Nanobody design against superoxide reductase

The target was superoxide reductase from Eubacteriales, possibly a single domain of it: MTNGNMKKMRFYRCPACGNLLFSTDDADVTCCGAKLTNLVMHKPDEENALQIEHSDGEWYITAPHEMHREHYISFVAFLAGDTMIVKKQYPEWGLDVRLPYIRHGMLLWYCTRDGLFYQNI

The starting nanobody, numbered sequentially along its chain: QVQLQESGGGLVQAGGSLRLSCAASGTTISRNPAGWYRQAPGKEREFVATITRLGNTNYADSVKGRFTISRDNAKNTVYLQMNSLKPEDTAVYYCAVLVYEGRGGGGPSEYWGQGTQVTVSS

Predicted structure:
Amino acid sequence: MTNGNMKKMRFYRCPACGNLLFSTDDADVTCCGAKLTNLVMHKPDEENALQIEHSDGEWYITAPHEMHREHYISFVAFLAGDTMIVKKQYPEWGLDVRLPYIRHGMLLWYCTRDGLFYQNI
Amino acid sequence: QVQLQESGGGLVQAGGSLRLSCAASGTTISRNPAGWYRQAPGKEREFVATITRLGNTNYADSVKGRFTISRDNAKNTVYLQMNSLKPEDTAVYYCAVLVYEGRGGGGPSEYWGQGTQVTVSS
């Protein structure tokens, strides 16, 4: 998080249905009958790293990461200033995300196997 | 505007090979993800292979190691090389491209070809 109230954003993933949830501050979150805990953000390892490129006034985000129903990146989020952009991802198609070119933001992405990752850009 | 034309299908003996082609017009495949799906009679359309802008590939387990997706940017064409073909590979094969129209923030449009028949005899 770089600015404003984005420091208090919390993220949750329901293990039963796969739902992505977020709150703007601490909250009690329930999905599919279970209380969810705030996801811990990790720095990426080599397997979970994204390829991030600026081209034509956009961020282009790809990865060699596997994108199968049992193991894929299910969303990419971009937090910059007072704005959050979430790009839901689907298995079968490889990761290929375009975002507005806003410098000084944070990328977040969730691997269904390895959890939530982040990188400042 | 965006059009996809498949070719290269046909009848082949089990263990044989075919190469499918998908010629695109109205878009540049070097900037867009592309893929192949297939549908056998009475079955749902199933994923076969996809390729991203930077060349990252993804394959269904049933074809991994036997099929290869690639593209030729100069010809604006996507390929599916199918080796070691089995009767269960018999299906209509469809080419697909995800086309991003406009700048960041928007999702892509899906475009599909008409399909090409592949029949693998035992």
């Amino acid at each position: 998080m770089t600015n404003g109230n984005m420091k208090k954003m919390r993220f949750y993933r329901c293990p039963a249905c796969g739902n992505l949830l977020f709150s703007t501050d601490d909250a009690d979150v329930t999905c599919c009958g279970a209380k969810l805990t705030n996801l811990v953000m990790h720095k990426p390892d080599e397997e979970n790293a994204l390829q991030i490129e600026h081209s034509d006034g956009e961020w282009y985000i790809t990865a060699p990461h596997e994108m199968h129903r049992e193991h894929y990146i299910s969303f990419v989020a971009f937090l910059a200033g007072d704005t959050m952009i979430v790009k839901k991802q689907y298995p079968e198609w490889g990761l290929d995300v375009r975002l507005p070119y806003i410098r000084h933001g944070m990328l977040l992405w969730y691997c269904t196997r390895d959890g939530l990752f982040y990188q400042n850009i | 505007q965006v059009q996809l034309q498949e070719s290269g299908g046909g009848l082949v003996q089990a263990g044989g090979s075919l190469r499918l082609s998908c010629a695109a017009s109205g878009t540049t495949i070097s900037r867009n993800p592309a893929g192949w799906y297939r549908q056998a009679p009475g079955k749902e359309r199933e994923f076969v292979a996809t390729i991203t802008r930077l060349g990252n590939t993804n394959y269904a387990d049933s074809v991994k190691g036997r099929f290869t997706i690639s593209r030729d940017n100069a010809k604006n064409t996507v390929y599916l090389q199918m080796n070691s073909l089995k009767p269960e590979d018999t299906a209509v094969y469809y080419c697909a491209v995800l086309v991003y129209e406009g700048r960041g923030g928007g999702g892509p449009s899906e475009y599909w070809g008409q399909g090409t028949q592949v029949t693998v005899s035992s």

Every structure and every statement about binding here comes from computational prediction, not measurement.

The first mutant had glycine in place of Arg31 in CDR1 and methionine in place of Leu54 in CDR2. Together they were predicted to be tolerated, and the starting design remained the template. Position 31 gave up a salt bridge with target Asp56 and gained a backbone hydrogen bond to target Arg98. Methionine kept leucine's contact with target Thr62 and also reached Glu53. Either the salt bridge mattered little or the new contacts made up for it.

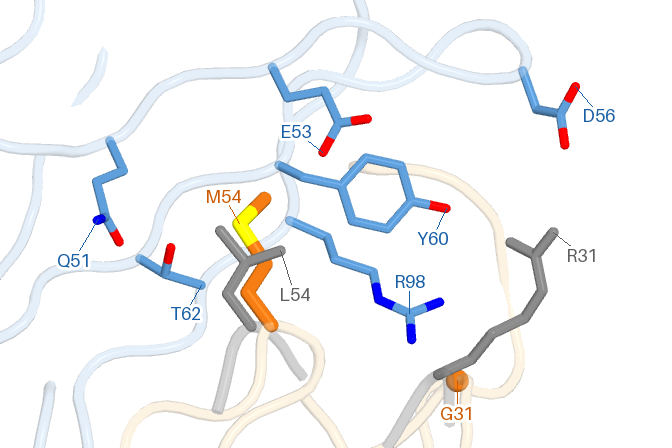
Glycine in place of Arg31 and methionine in place of Leu54, with old side chains gray, new ones orange and target residues, including Glu53, Asp56, Thr62 and Arg98, blue. The close-ups each come from a single predicted structure, whose polar contacts are dashed; a bond that most other predictions lack is treated as absent in the text.

With isoleucine in place of Pro33 and glutamate in place of Asn58, the modelled interface deteriorated. Pro33 had rested against target Trp93 and Asp96, while Asn58 had hydrogen-bonded to target His68 and the backbone of Met67 and Glu92. The mutant could not be placed reliably. Glutamate lacks asparagine's hydrogen-bond donor and would bring negative charge near target Glu92, but losing the rigid proline could also have been responsible.

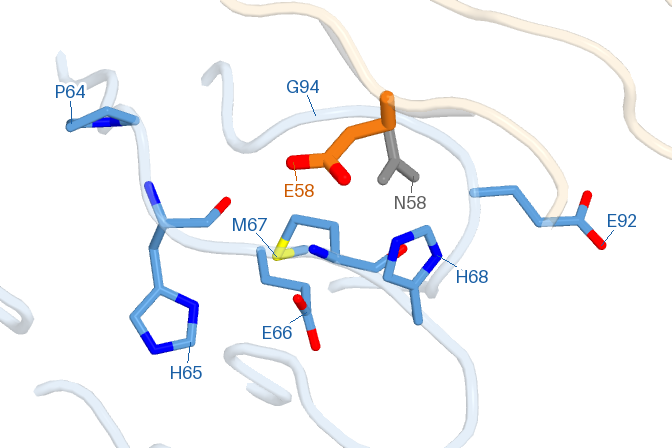
Glutamate in place of Asn58, laid onto the earlier pose near target Met67, His68 and Glu92.

A mutant with valine in place of Thr52 in CDR2 and glutamine in place of Leu98 in CDR3 scored above the template and replaced it. Valine, shaped like threonine but nonpolar, kept the contact with target Gly94 and added Asp96. Glutamine lay against target Trp93 as leucine had, and the binder's Arg53 lost a backbone hydrogen bond to target Asp96. Closer packing at position 52 is a plausible explanation, although neither edit was tested alone.

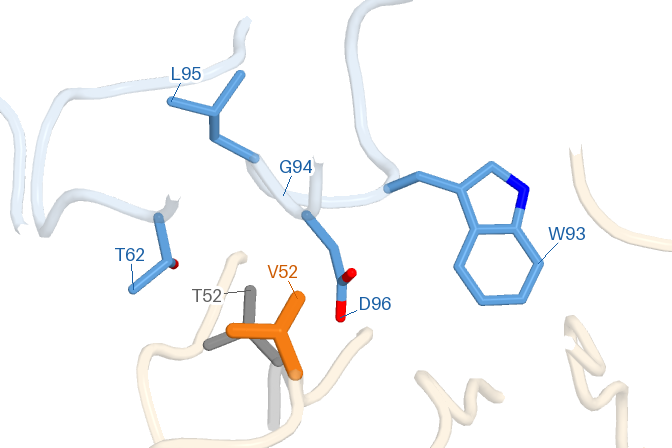
Valine in place of Thr52, with target Trp93, Gly94 and Asp96.

Phenylalanine in place of Leu54 was predicted to be severely damaging. Leucine had sat against Glu53 and Thr62 on the target's strands, and with the aromatic ring no dependable binding mode emerged. As this was the only edit, it suggests that the spot has little room for a broad, rigid side chain.

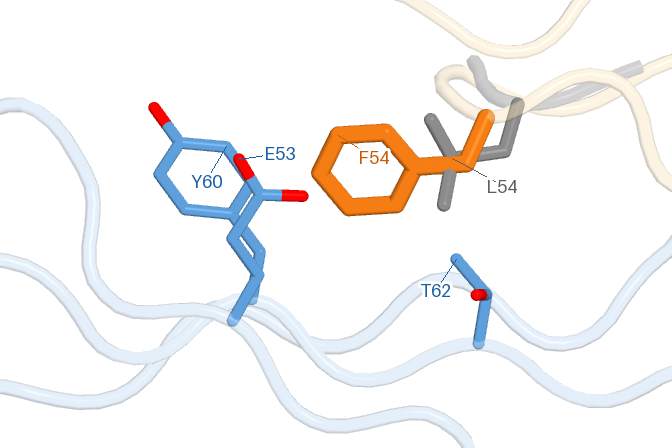
Phenylalanine in place of Leu54, with target Glu53, Tyr60 and Thr62.

Phenylalanine in place of Thr50 and tryptophan in place of Asn56, both in CDR2, gave what was expected to be a much weaker binder. Thr50 had hydrogen-bonded to the backbone of target Glu92 and Trp93, and Asn56 to target Gln51, Thr62 and the backbone of Ala63. The mutant had no convincing position on the target. Large rings probably could not reproduce these close polar contacts, though either edit might account for the loss.

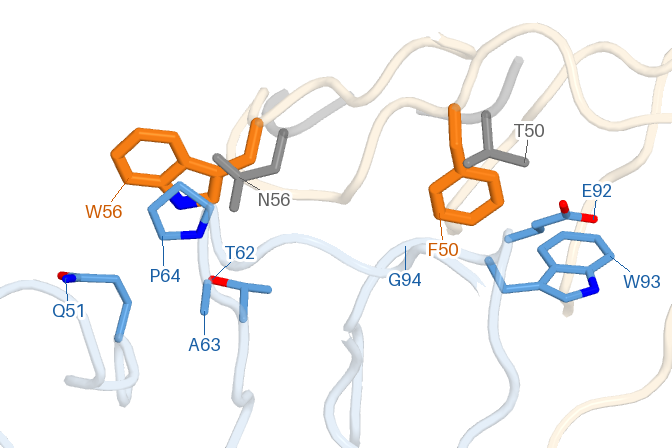
Phenylalanine in place of Thr50 and tryptophan in place of Asn56, with target Gln51, Thr62, Ala63, Glu92 and Trp93.

Glycine in place of Leu54, combined with isoleucine in place of Arg103 in CDR3, scored level with the template, which was retained. Glycine exchanged leucine's packing for a backbone hydrogen bond to target Tyr60, and the binder's Asn56 lost its hold on target Thr62 and Pro64. Isoleucine settled against target Glu58, which arginine had only grazed. A gain in CDR3 may have offset a loss in CDR2.

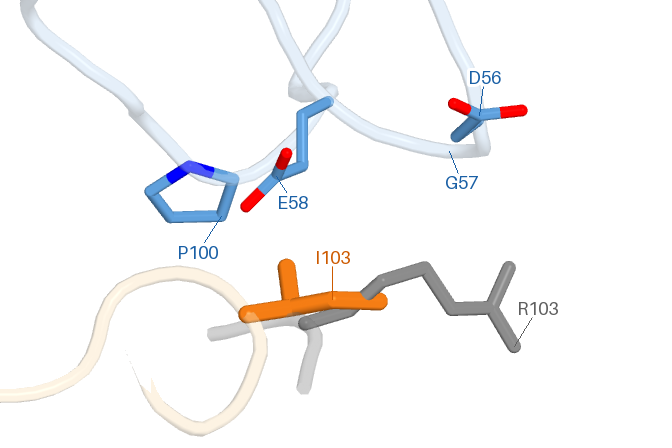
Isoleucine in place of Arg103, with target Asp56, Gly57, Glu58 and Pro100.

With valine in place of Arg103 as the sole edit, the modelled interface improved, and this mutant became the template. Like isoleucine, valine packed against target Glu58, while the binder's Arg53 gained a salt bridge with target Asp56. Arginine might seem the natural partner for a glutamate, but it had hardly engaged this one. A compact, branched side chain apparently fitted better, perhaps against the glutamate's nonpolar stem.

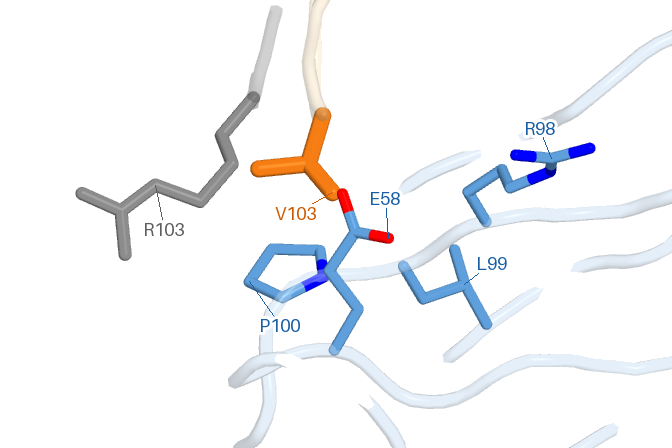
Valine in place of Arg103, with the old binder laid onto the new pose near target Glu58, Arg98 and Pro100.

Threonine in place of Ala34 in CDR1, with leucine in place of Asn58, scored below the template. Position 34 only brushed target Trp93, before and after. Leucine lay against target Met67, His68 and Glu92 but could not make asparagine's hydrogen bonds to the backbone there. The binder's Thr50 also lost its bond to the backbone of target Glu92, while framework Tyr37 gained one. The contacts pointed to position 58 as the likelier cause.

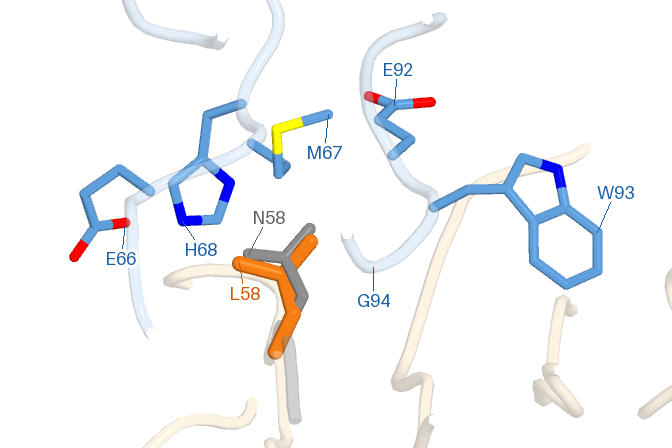
Leucine in place of Asn58, with target Met67, His68, Glu92 and Trp93.

Leucine in place of Asn58 on its own was expected to make a weaker binder. The hydrogen bonds to the backbone of target Met67 and Glu92 again disappeared, leaving packing against Met67 and His68. The binder's Thr50 again lost its bond to target Glu92, and Arg53 let go of target Ser55 and Asp56. Leucine is close to asparagine in size, so the polar amide was probably what this site needed.

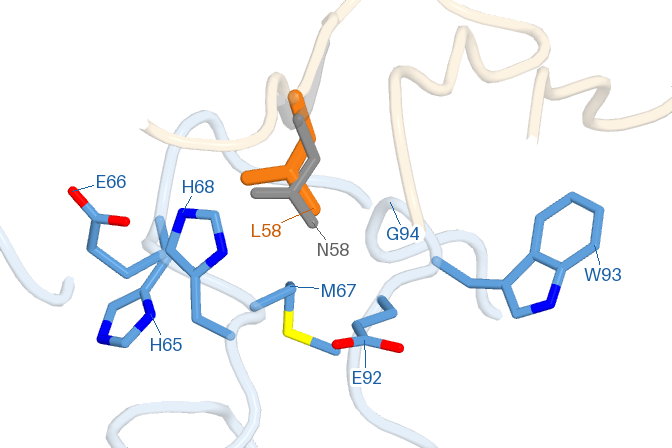
Leucine in place of Asn58 as a single edit, with target Met67, His68 and Glu92.

The modelled interface deteriorated sharply with phenylalanine in place of Leu54 and tyrosine in place of Ala96 in CDR3. In the template, Leu54 contacted target Glu53, Tyr60 and Thr62, and Ala96 sat against target Trp93. The mutant gave no trustworthy arrangement. Tyrosine may have crowded the tryptophan, but phenylalanine at 54 had already been very damaging in prediction by itself, so little can be concluded about position 96.

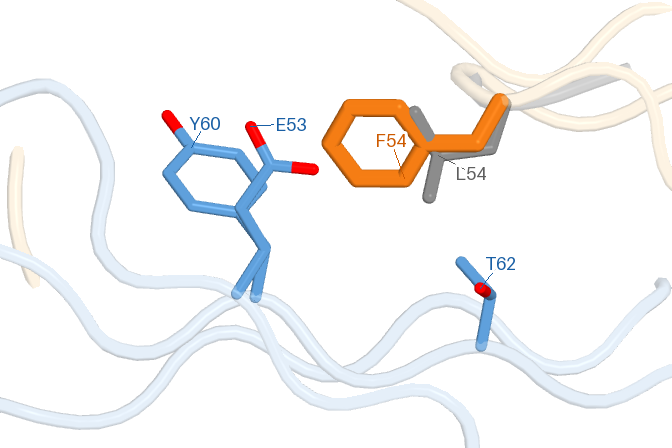
Phenylalanine in place of Leu54, beside target Glu53, Tyr60 and Thr62.

Glutamate in place of Arg31 scored far below the template. Arginine had formed a salt bridge with target Asp56 and a backbone hydrogen bond to target Arg98, and after the charge reversal the binder's position became uncertain. Since glycine had been tolerated here in a paired edit, repulsion from the aspartate is a better explanation than loss of the salt bridge alone.

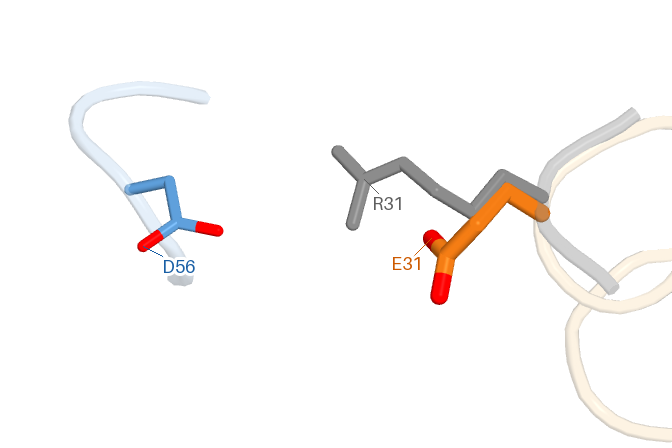
Glutamate in place of Arg31, with target Asp56.

Aspartate in place of Gly35 and lysine in place of Asn56 were together predicted to be highly damaging. Gly35, in CDR1, had been just within reach of target Trp93, while Asn56 had bonded to target Gln51, Thr62 and Ala63 and rested on Pro64. No reliable complex was obtained. Aspartate may have forced a charge into a tight space, and lysine may have been too long for asparagine's bonds, but the effects could not be separated.

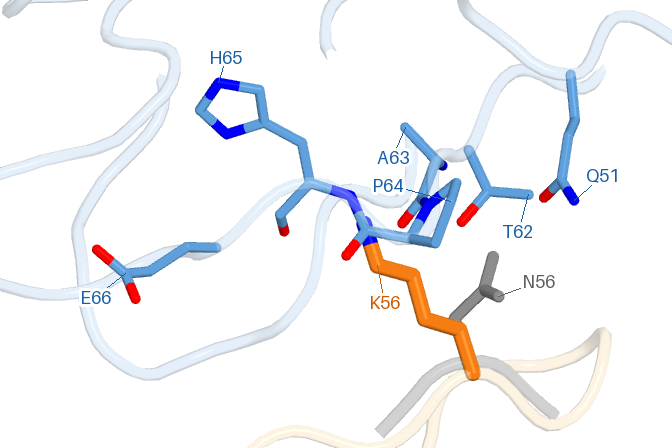
Lysine in place of Asn56, laid onto the earlier pose near target Gln51, Thr62, Ala63 and Pro64.

A mutant carrying serine in place of Asn32 in CDR1 and methionine in place of Gln98 was expected to be a far weaker binder. Asn32 had only skimmed target Arg98, and Gln98 had packed against target Trp93. The prediction did not settle on a binding mode. These contacts do not explain so large a drop, particularly as position 98 had accommodated both leucine and glutamine.

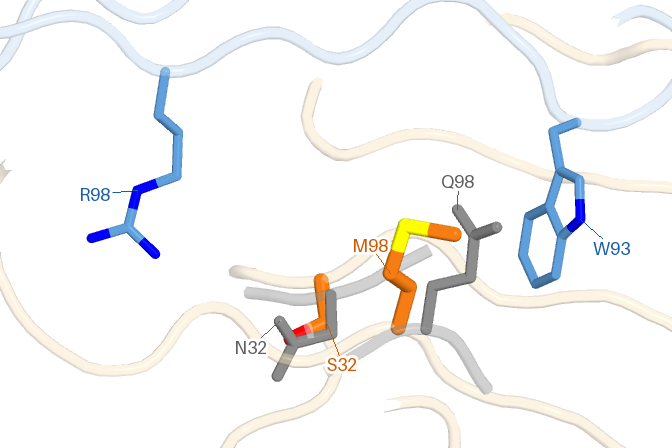
Serine in place of Asn32 and methionine in place of Gln98, with target Trp93 and Arg98.

Glycine in place of Leu54, this time alone, scored below the template. Packing against target Glu53, Tyr60 and Thr62 gave way to a backbone hydrogen bond to Tyr60. The neighbouring binder residue Arg53 lost its salt bridge with target Asp56 and shifted its backbone bond from target Tyr60 to Asp96. Leucine thus seemed to fill space and steady CDR2, and the earlier pairing with isoleucine at 103 may have masked the cost of removing it.

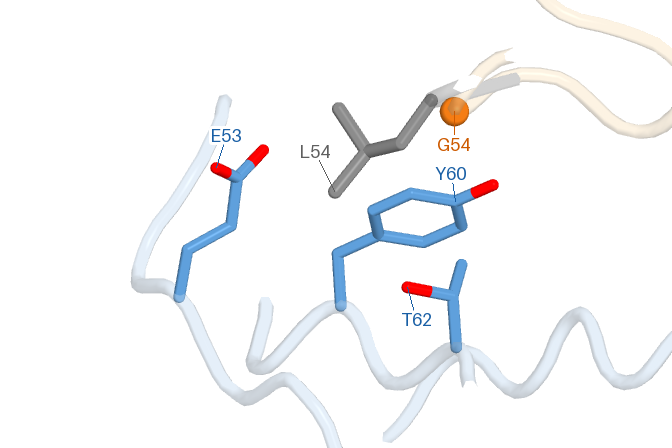
Glycine in place of Leu54, with target Glu53, Tyr60 and Thr62.

With tyrosine in place of Val97 and methionine in place of Gln98, both in CDR3, the modelled interface deteriorated greatly. Val97 had been at the fringe of target Trp93 and Gln98 directly against it, and the mutant could not be positioned with confidence. The bulky tyrosine might have distorted the base of the loop. Methionine at 98 had now appeared in two heavily penalised mutants, which made it suspect, though it was never isolated.

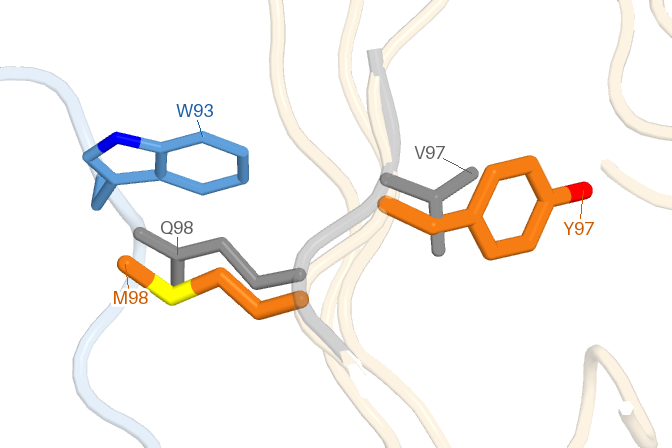
Tyrosine in place of Val97 and methionine in place of Gln98, with target Trp93.

Histidine in place of Leu54 and threonine in place of Tyr59, both in CDR2, scored well below the template. Histidine hydrogen-bonded to target Glu53 and Thr62 but kept only Thr62 among leucine's packing partners. Position 59 lost its backbone hydrogen bond to target His68, and the binder's Arg53 lost its salt bridge with target Asp56. The new polar contacts evidently did not compensate, although the blame cannot be assigned to one edit.

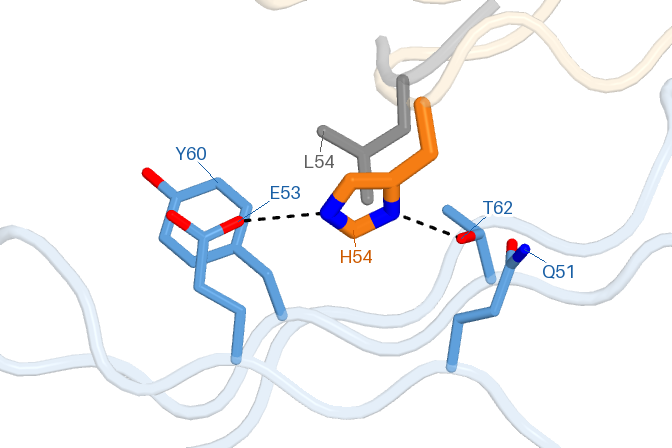
Histidine in place of Leu54, with target Gln51, Glu53, Tyr60 and Thr62.

Methionine in place of Arg31, together with tyrosine in place of Gly107 in CDR3, was predicted to be advantageous, and both were carried into the template. Methionine gave up the salt bridge with target Asp56 but kept the backbone hydrogen bond to target Arg98. Position 107 had no consistent target contact before or after. Elsewhere in the binder, Arg53 switched its salt bridge from target Asp56 to Glu58, Val103 reached target Gly57, and Gly106 made a backbone hydrogen bond to target Lys87. The benefit may have come indirectly from resettled loops, and neither edit can claim it alone.

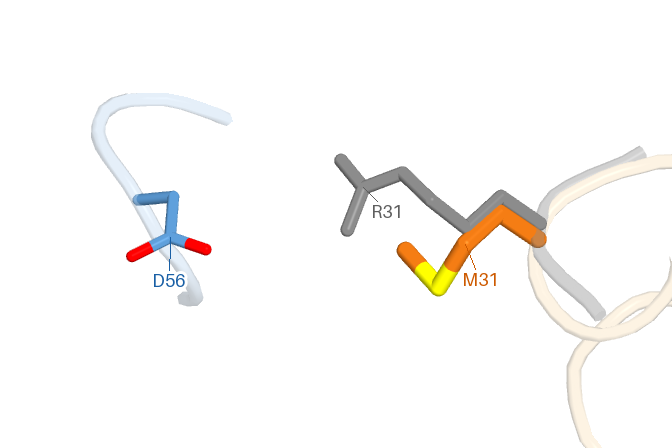
Methionine in place of Arg31, with target Asp56.

Arginine in place of Leu54 and isoleucine in place of Gly105 in CDR3 gave an expected binder much weaker than the template. Arginine formed a salt bridge with target Glu53 and a hydrogen bond to Gln51, while isoleucine packed against target Pro100. However, the binder's Arg53 lost its salt bridge with target Glu58, and Asn56 lost contacts with target Thr62 and Ala63. Arginine may have displaced its neighbours, or isoleucine may have stiffened a loop that needed glycine.

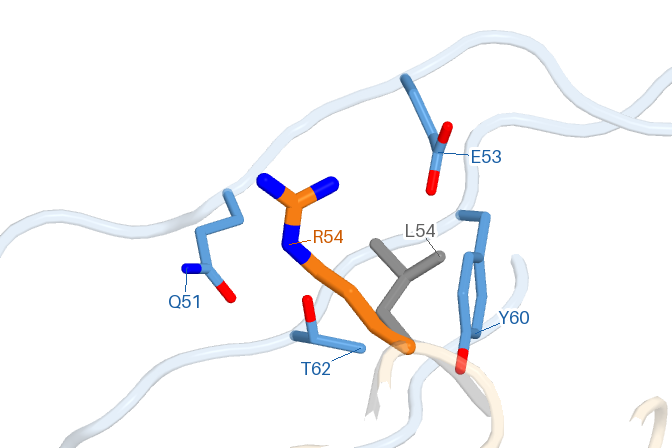
Arginine in place of Leu54, with target Gln51, Glu53, Tyr60 and Thr62.

The best design overall therefore carried Met31, Val52, Gln98, Val103 and Tyr107. It scored far above the starting nanobody, although its predicted interface was only moderately confident.

Its sequence was: QVQLQESGGGLVQAGGSLRLSCAASGTTISMNPAGWYRQAPGKEREFVATIVRLGNTNYADSVKGRFTISRDNAKNTVYLQMNSLKPEDTAVYYCAVQVYEGVGGGYPSEYWGQGTQVTVSS

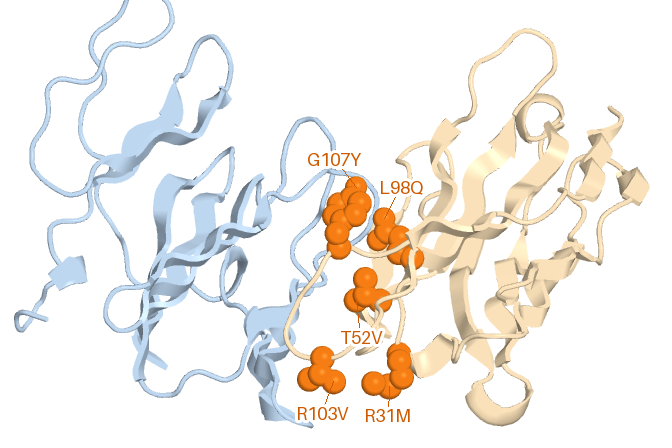
The final complex, with the target pale blue, the binder pale orange and side chains that differ from the start shown as orange spheres.

The predictions favor a binder that surrounds the target's loop from Glu92 to Asp96, especially Trp93. The binder's Pro33, Tyr37, Phe47, Thr50, Val52, Ala96, Gln98 and Tyr100 did this, and mutants that put larger side chains at 33, 35, 50, 96 or 97 all fared worse, though always with another edit present. In CDR2, the predictions favor short polar amides at 56 and 58, bonding around target Gln51, Thr62, Ala63, Met67 and Glu92, with the firmer evidence at 58. Position 54 appears to need a medium-sized nonpolar side chain against target Glu53, Tyr60 and Thr62. Leucine served, methionine was tolerated in a pair, and glycine and especially phenylalanine were disfavored.

Near the target's acidic Asp56 and Glu58, the predictions favor a small branched residue at binder position 103, and the best design kept Arg53 as a salt-bridge partner. Position 31 could be neutral, but negative charge there is best avoided. So is trading a snug fit for extra polar contacts, since histidine and arginine at 54 both made new bonds in mutants expected to bind far more weakly.